# Minibinder design against a glycosyltransferase 2-like protein

The target is a glycosyltransferase 2-like domain-containing protein from Methylobacterium tardum.

Target sequence: MNTSGQTICLSMIVKNEAHCIRRCLDSVRPIIDHWVIVDTGSTDGTQDVIRSAMADLPGRLVERPWVDFAHNRSEALALARPHGTYSLIIDADDELVIPPGFTIPKLDIPSYSFTISDRHTEYARIQLVSNALSWC

Starting minibinder sequence: MKITLEELKKRFGNPKNPDNDSTELTFLGLNEDGEEEYRLTFRKRFADGRVLEMEHFVAAKPGEEVELPILDLEVRRRRRRRR

Predicted complex (target, then binder):
């Protein structure tokens, strides 16, 4: 929760990411207040890693069949919507880097981007989306 | 995030190949005050073709800073995506 009382819910879809998801989850814990993770059929122990890594934060692991990316992403965002002012979207094989002293500022627009560092390139991608917008 | 106009153009001035997410910087011209005007478009595409899109407009003279809707956080992609 930031100083304005706003909260962030992790919204993630996953399948067979046991080898990397703890690193991702540990990296986002400092900025999230709640989590919703939709597992679409993992068979490699992903669910157990999630339960262990997220045991001390309010959240829910939800099992859903894979339909397609758009359906499952939309479902995960809808499940996260009541649990934060914004939802954080991040892939299980990514790692968030939070600079020392960083805190979430007052958030007041429909989305925010983060810098993506991919080998020798940097670019911006939407990573926070508002849950307060009632349309779509 | 605040960055200079020069840094904005350096970081966002080249089009990137299409993917599910993109950022695009478009020069709109000079205004009557001598400021360079730009539109920065943030776009997230879902697999079904739906698009979340946000446009951010800035105007600045050389050497001035602009405010962007980018938090001072980094996402590291340490491995290429699986084939």
């Amino acid at each position: 929760m930031n100083t304005s009382g706003q909260t962030i819910c992790l919204s993630m879809i996953v399948k067979n990411e046991a080898h990397c998801i703890r690193r991702c989850l540990d990296s986002v814990r400092p900025i999230i207040d709640h989590w919703v993770i939709v597992d679409t059929g993992s068979t490699d122990g992903t669910q157990d890693v999630i339960r262990s890594a997220m045991a001390d934060l309010p959240g829910r692991l939800v099992e859903r069949p894979w339909v397609d990316f758009a359906h499952n992403r939309s479902e995960a965002l809808a499940l996260a919507r009541p649990h934060g002012t914004y939802s954080l979207i991040i892939d299980a094989d990514d790692e968030l880097v939070i600079p020392p002293g960083f805190t979430i500022p007052k958030l007041d627009i429909p989305s925010y981007s983060f810098t993506i560092s991919d080998r020798h390139t940097e670019y911006a991608r939407i990573q926070l989306v508002s849950n307060a917008l009632s349309w779509c | 995030m605040k960055i200079t106009l020069e840094e904005l153009k350096k970081r966002f001035g080249n089009p990137k190949n299409p993917d599910n997410d993109s950022t695009e910087l478009t020069f709109l011209g000079l205004n009557e005050d001598g400021e360079e005007e730009y539109r920065l478009t943030f776009r997230k595409r879902f697999a079904d073709g739906r698009v979340l899109e946000m446009e951010h407009f800035v105007a600045a003279k050389p050497g001035e800073e602009v405010e962007l809707p980018i938090l001072d956080l980094e996402v590291r992609r340490r491995r290429r995506r699986r084939r």

All structures and binding effects described here are inferred by computation, not observed in experiments.

## 1. F12G+L73N

F12G+L73N is predicted to diminish binding sharply, and the starting design remains the current lead. In that design, binder F12 rests against target A124, while binder L73, on a strand that pairs with the target's backbone, sits among target L96, I98, F102 and F114. Glycine removes the first side chain, and asparagine offers a polar amide to a greasy patch. Either could be costly, but the candidate cannot be placed reliably on the target.

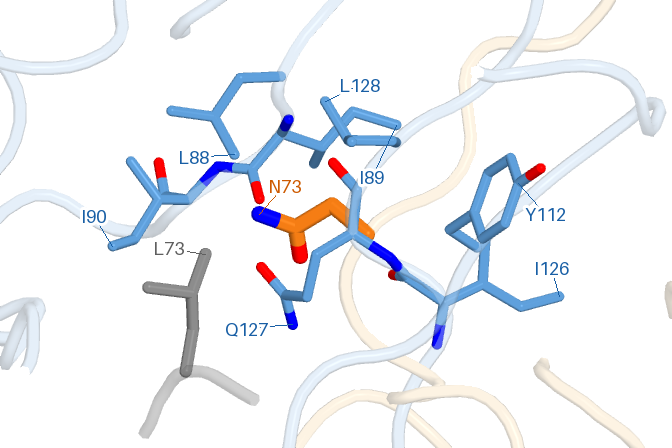
L73N, with the candidate laid onto the earlier pose near target I90, Y112 and I126; the old side chain is gray, the new one orange and target residues blue. Only one of the repeated predictions is pictured each time, with dashes for its possible hydrogen bonds; some don't hold up in repeat predictions, and the text doesn't count them.

## 2. K16V+E74Q+R77E

K16V+E74Q+R77E ranks lower and is dropped. Binder R77 forms salt bridges with target D91 and D94. Glutamate there finds target R125 and Y123, but brings its negative charge close to D94 and loses the backbone hydrogen bond to target S117. Binder Q74 also gives up its contact with S117, while V16 keeps target Y123 and adds T121. The losses around S117 and the acidic residues plausibly outweigh these additions.

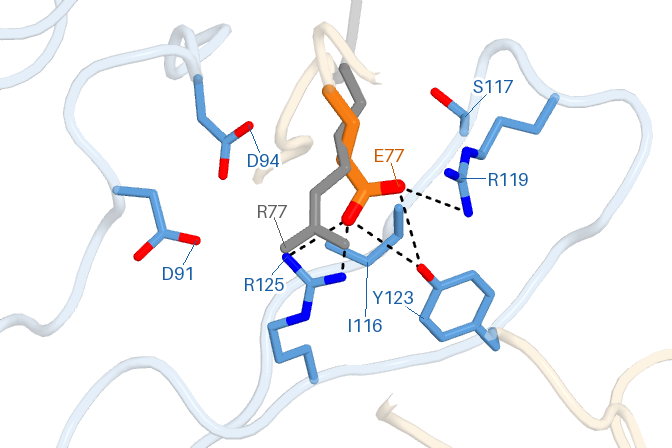
R77E with target D91, D94, S117, Y123 and R125.

## 3. K44R

K44R is predicted to boost binding and becomes the current lead. The binder's strand lysine touches only target I89. Arginine keeps that contact, extends along target R125 and I126, and hydrogen-bonds to the I126 backbone. Its longer reach and extra hydrogen-bond donors appear to compensate for the nearby positive charges of target R73 and R125.

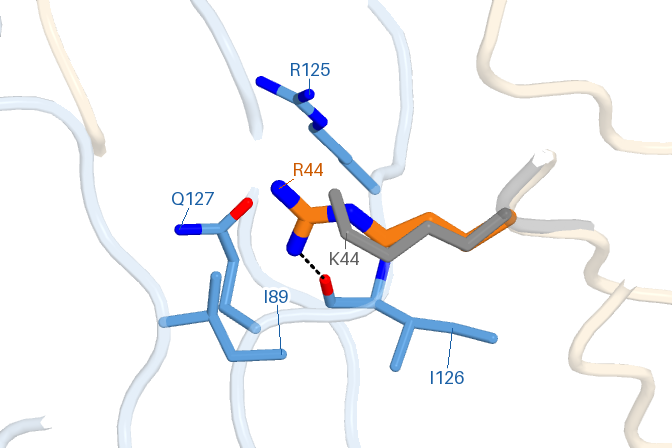
K44R with target I89, R125, I126 and Q127.

## 4. M1R+K16H+L71K

M1R+K16H+L71K gives a large predicted loss, with no dependable placement on the target, and is discarded. In the current lead, binder M1 only grazes target T115 and K16 has no stable partner. Binder L71, in a loop, nestles against target P105, Y112 and F114. Introducing a charge among these rings is the likeliest cause, though the change is not tested alone.

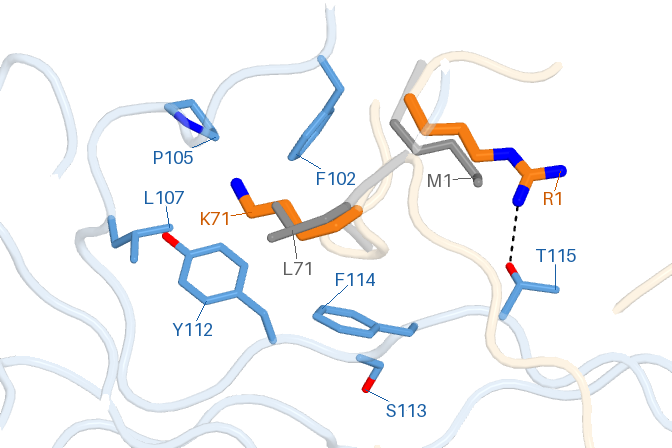
L71K and M1R with target P105, Y112, F114 and T115.

## 5. R50H+M54I+R77L

With R50H+M54I+R77L the modelled interface deteriorates markedly, so the current lead stands. The binder adopts a different pose. Its position 77 leaves the salt bridges with target D91 and D94 and, as leucine, settles among target I90, L96 and F114. Binder position 54 moves from target I109 and S111 to I126, V129 and W135, and position 50 from target C136 to F69 and A70. The leucine may draw the strand out of register by seeking a nonpolar site.

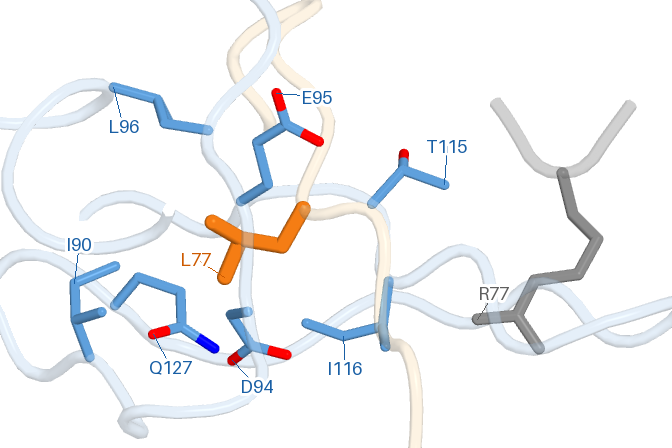
R77L with target I90, D94, L96 and I116, the old binder laid onto the new pose.

## 6. I70F

I70F ranks far lower and is not kept. Phenylalanine at this binder loop position meets the same target residues as isoleucine: S113, F114 and A124. Elsewhere a few contacts form, but binder R44 loses its packing against target I126, and binder L73 loses target L96. The ring may be too bulky and displace neighbouring parts of the interface, although the contacts do not fully explain so large a drop.

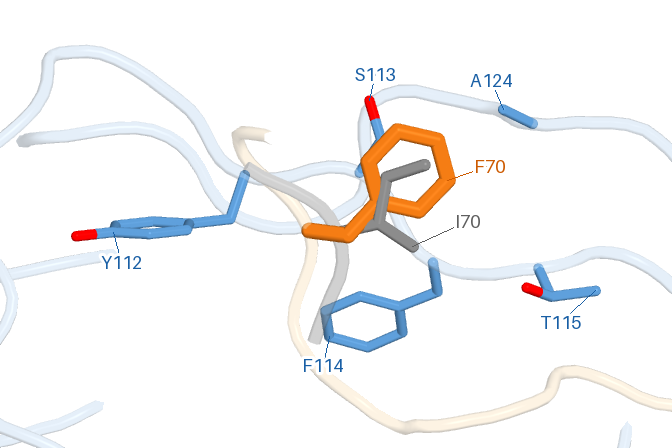
I70F with target S113, F114 and A124.

## 7. R44I+R82E

R44I+R82E is predicted to diminish binding substantially, leaving the current lead in place. Isoleucine at binder position 44 still touches target I126, but cannot donate arginine's hydrogen bond and no longer reaches target I89 or R125. Binder L52 and M54 also lose target I126 and I109, respectively. Position 82 in the binder's tail has no lasting contact before or after, which points to R44I as the probable cause.

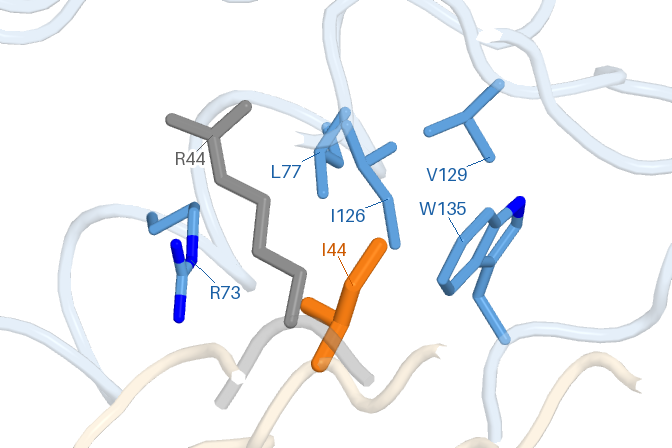
R44I with target R73, I126, V129 and W135, the old binder laid onto the new pose.

## 8. K16Q+P18V

K16Q+P18V brings a predicted gain and is carried forward. Neither of these binder strand positions has a consistent target contact in the preceding lead. Valine 18 now leans on the ring of target Y123, and glutamine 16 brushes target E122. Valine suits both a strand and an aromatic neighbour, so it may contribute, but the two changes are not separated.

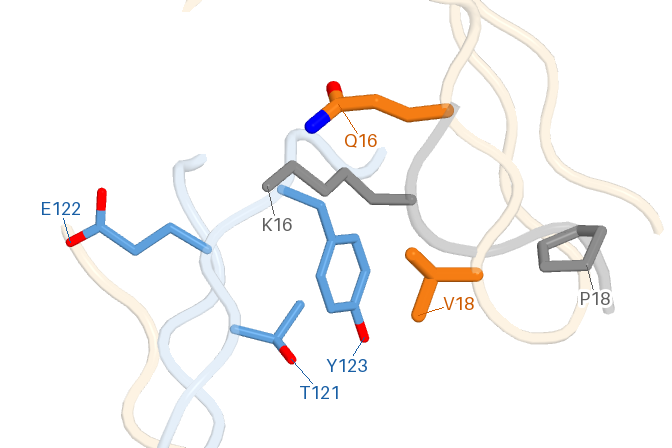
P18V and K16Q with target T121, E122 and Y123.

## 9. N14E+A47P+R50F

N14E+A47P+R50F ranks higher and takes over as the current lead. Binder position 50 trades a hydrogen bond to target S74 for phenylalanine packing against target R73, on the same helix. An aromatic ring can lie along an arginine side chain, and the swap removes a positive charge near it. Binder P47 keeps alanine's contact with target F69 and may stiffen its loop, while position 14 stays unengaged. Any of the three could contribute.

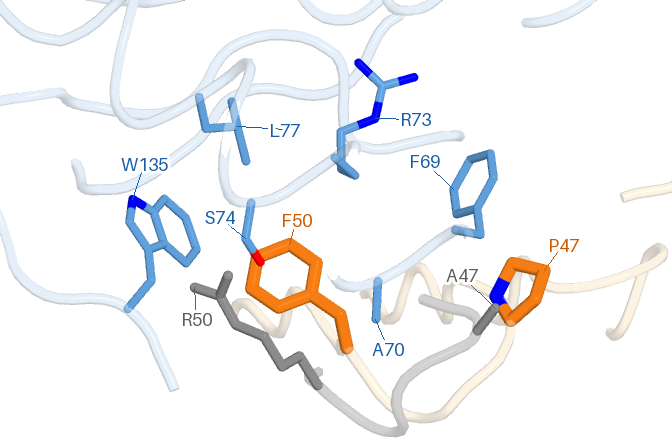
R50F and A47P with target F69, R73, S74 and L77.

## 10. M1F+F50L+L71F

M1F+F50L+L71F ranks far lower and is set aside, with no reliable bound arrangement. Binder F50 gives up the ring that lies against target R73, and M1 has only a marginal contact to lose. Binder position 71 stays hydrophobic, but phenylalanine may not fit where leucine meets target P105, Y112 and F114. Together with candidate 4, this suggests that both shape and polarity matter there, though both candidates carry other changes.

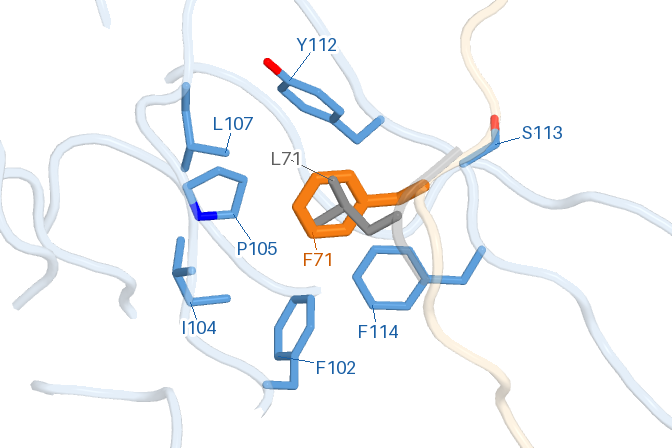
L71F with target P105, L107, Y112 and F114.

## 11. F46D+P47M+L73I

F46D+P47M+L73I produces a steep predicted loss, and the current lead is retained. Aspartate removes the ring of binder F46 from target R73, methionine replaces the binder proline beside target F69, and isoleucine alters the branching of binder L73 within the patch around target F102 and F114. No trustworthy pose emerges, so the loss cannot be traced to any one of them.

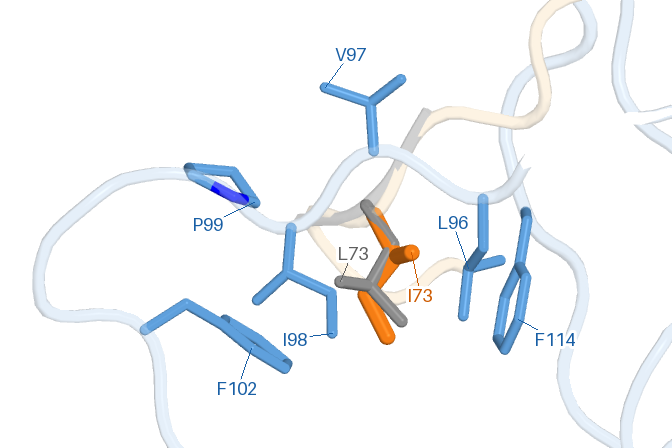
L73I with target L96, I98, F102 and F114.

## 12. P69V+E74A

The modelled interface deteriorates strongly with P69V+E74A, which is not adopted. Binder V69 preserves proline's contact with target I109 and the backbone bond to S113. Binder A74 keeps its backbone bond to target V97, but loses glutamate's packing and hydrogen bond with target S117, as glutamine does in candidate 2. Binder L73 also slips away from target L96. The missing S117 contact is a plausible cause, as is the loss of proline's rigidity.

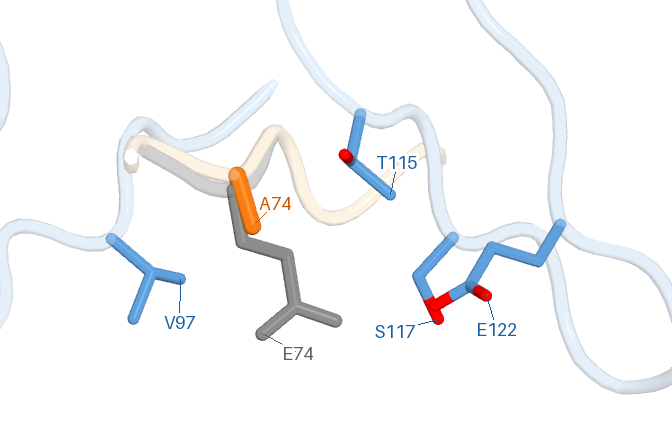
E74A with target V97, T115, S117 and E122.

## 13. T23I+E53S

With T23I+E53S the modelled interface improves, and this candidate becomes the current lead. On a binder strand, T23 only skims target A124, whereas the larger, nonpolar isoleucine sits against it. Binder position 53 remains peripheral, with faint contacts to target I126 and now W135. Binder Q16 gains target Y123 and a hydrogen bond to the A124 backbone, and binder F50 gains target S74, though a few other contacts lapse. A closer fit around A124 may underlie the gain.

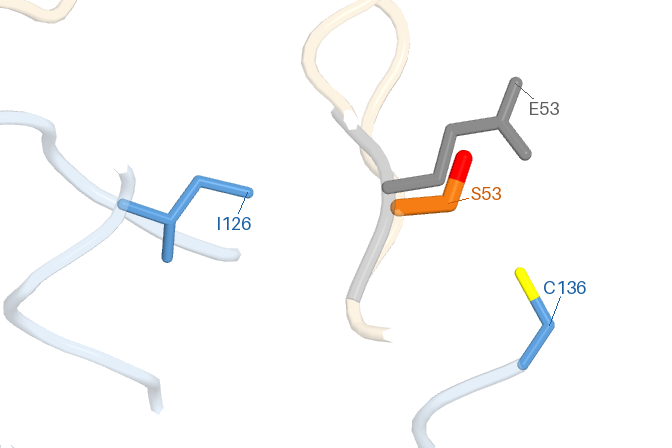
E53S with target I126 and C136.

## 14. M54F

M54F ranks about level with the current lead, which keeps methionine. Both side chains at this binder strand position lie against target I109, P110 and S111. The site seems to have room for a ring, but the extra bulk finds no new partner.

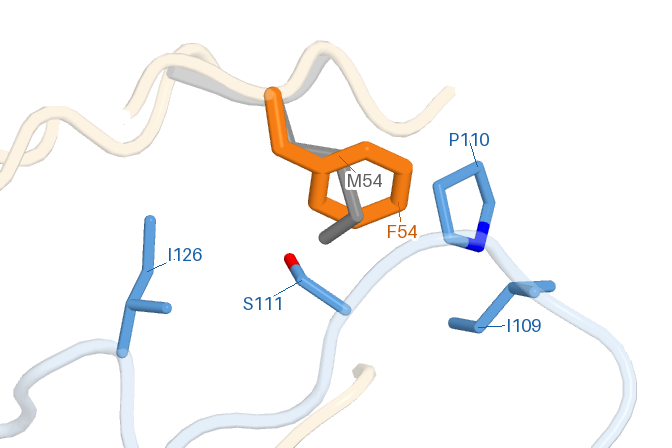
M54F with target I109, P110 and S111.

## 15. V51A+P69D+E74V

V51A+P69D+E74V is predicted to diminish binding greatly and is dropped. Binder position 51 has no regular target contact either way, and D69 retains the contacts with target I109 and S113. Binder V74 loses target S117, while the contacts gained by binder Q16 and F50 in candidate 13 disappear. Every replacement of E74 loses S117 and ranks lower, which suggests that the glutamate matters, although it is never changed alone.

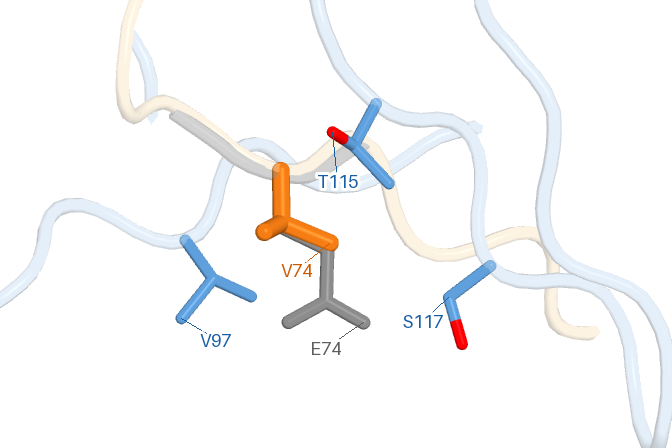
E74V with target V97, T115 and S117.

## 16. V75I+R77K

V75I+R77K leaves predicted binding essentially unchanged, and the current lead stays. Binder I75 keeps valine's contacts with target I90, D94, F114 and I116 and adds Q127. Binder K77 exchanges arginine's hydrogen bond to target Y123 for a salt bridge with target D94. The strand's backbone pairing survives, so these conservative changes seem to be tolerated together.

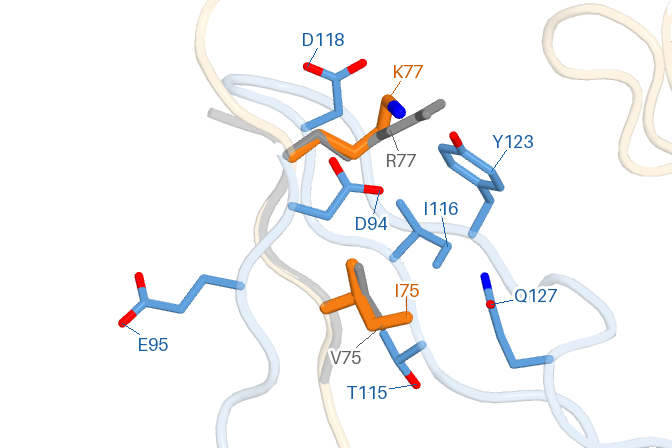
V75I and R77K with target D94, I116, Y123 and Q127.

## Final design

Candidate 13 is the best overall and ranks far higher than the start, with a confidently predicted interface. It carries N14E+K16Q+P18V+T23I+K44R+A47P+R50F+E53S.

Final sequence: MKITLEELKKRFGEPQNVDNDSIELTFLGLNEDGEEEYRLTFRRRFPDGFVLSMEHFVAAKPGEEVELPILDLEVRRRRRRRR

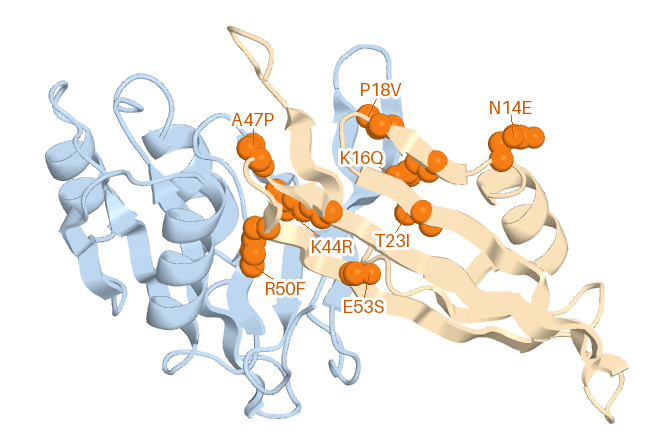
The final complex, with the target pale blue, the binder pale orange and side chains that differ from the start as orange spheres.

## What the target wants from a binder

The predictions favor keeping binder residues 69–77 paired with the target's backbone along S113–S117 and E95–V97. This stretch does best with P69, I70, leucines at 71 and 73 against the hydrophobic patch around target F114, and E74 to engage target S117. Valine or isoleucine suits position 75, and arginine or lysine suits 77, near target D94.

Elsewhere on the binder, they favor R44 for its hydrogen bond to the target I126 backbone, F46 and F50 against the helix bearing target R73, and methionine or phenylalanine at 54. Q16, V18 and I23 cover target Y123 and A124.

The clearest thing to avoid is phenylalanine at binder position 70. Replacing L71, L73 or E74, putting isoleucine at 44, or removing the positive charge at 77 also accompanies predicted losses, though always alongside other changes.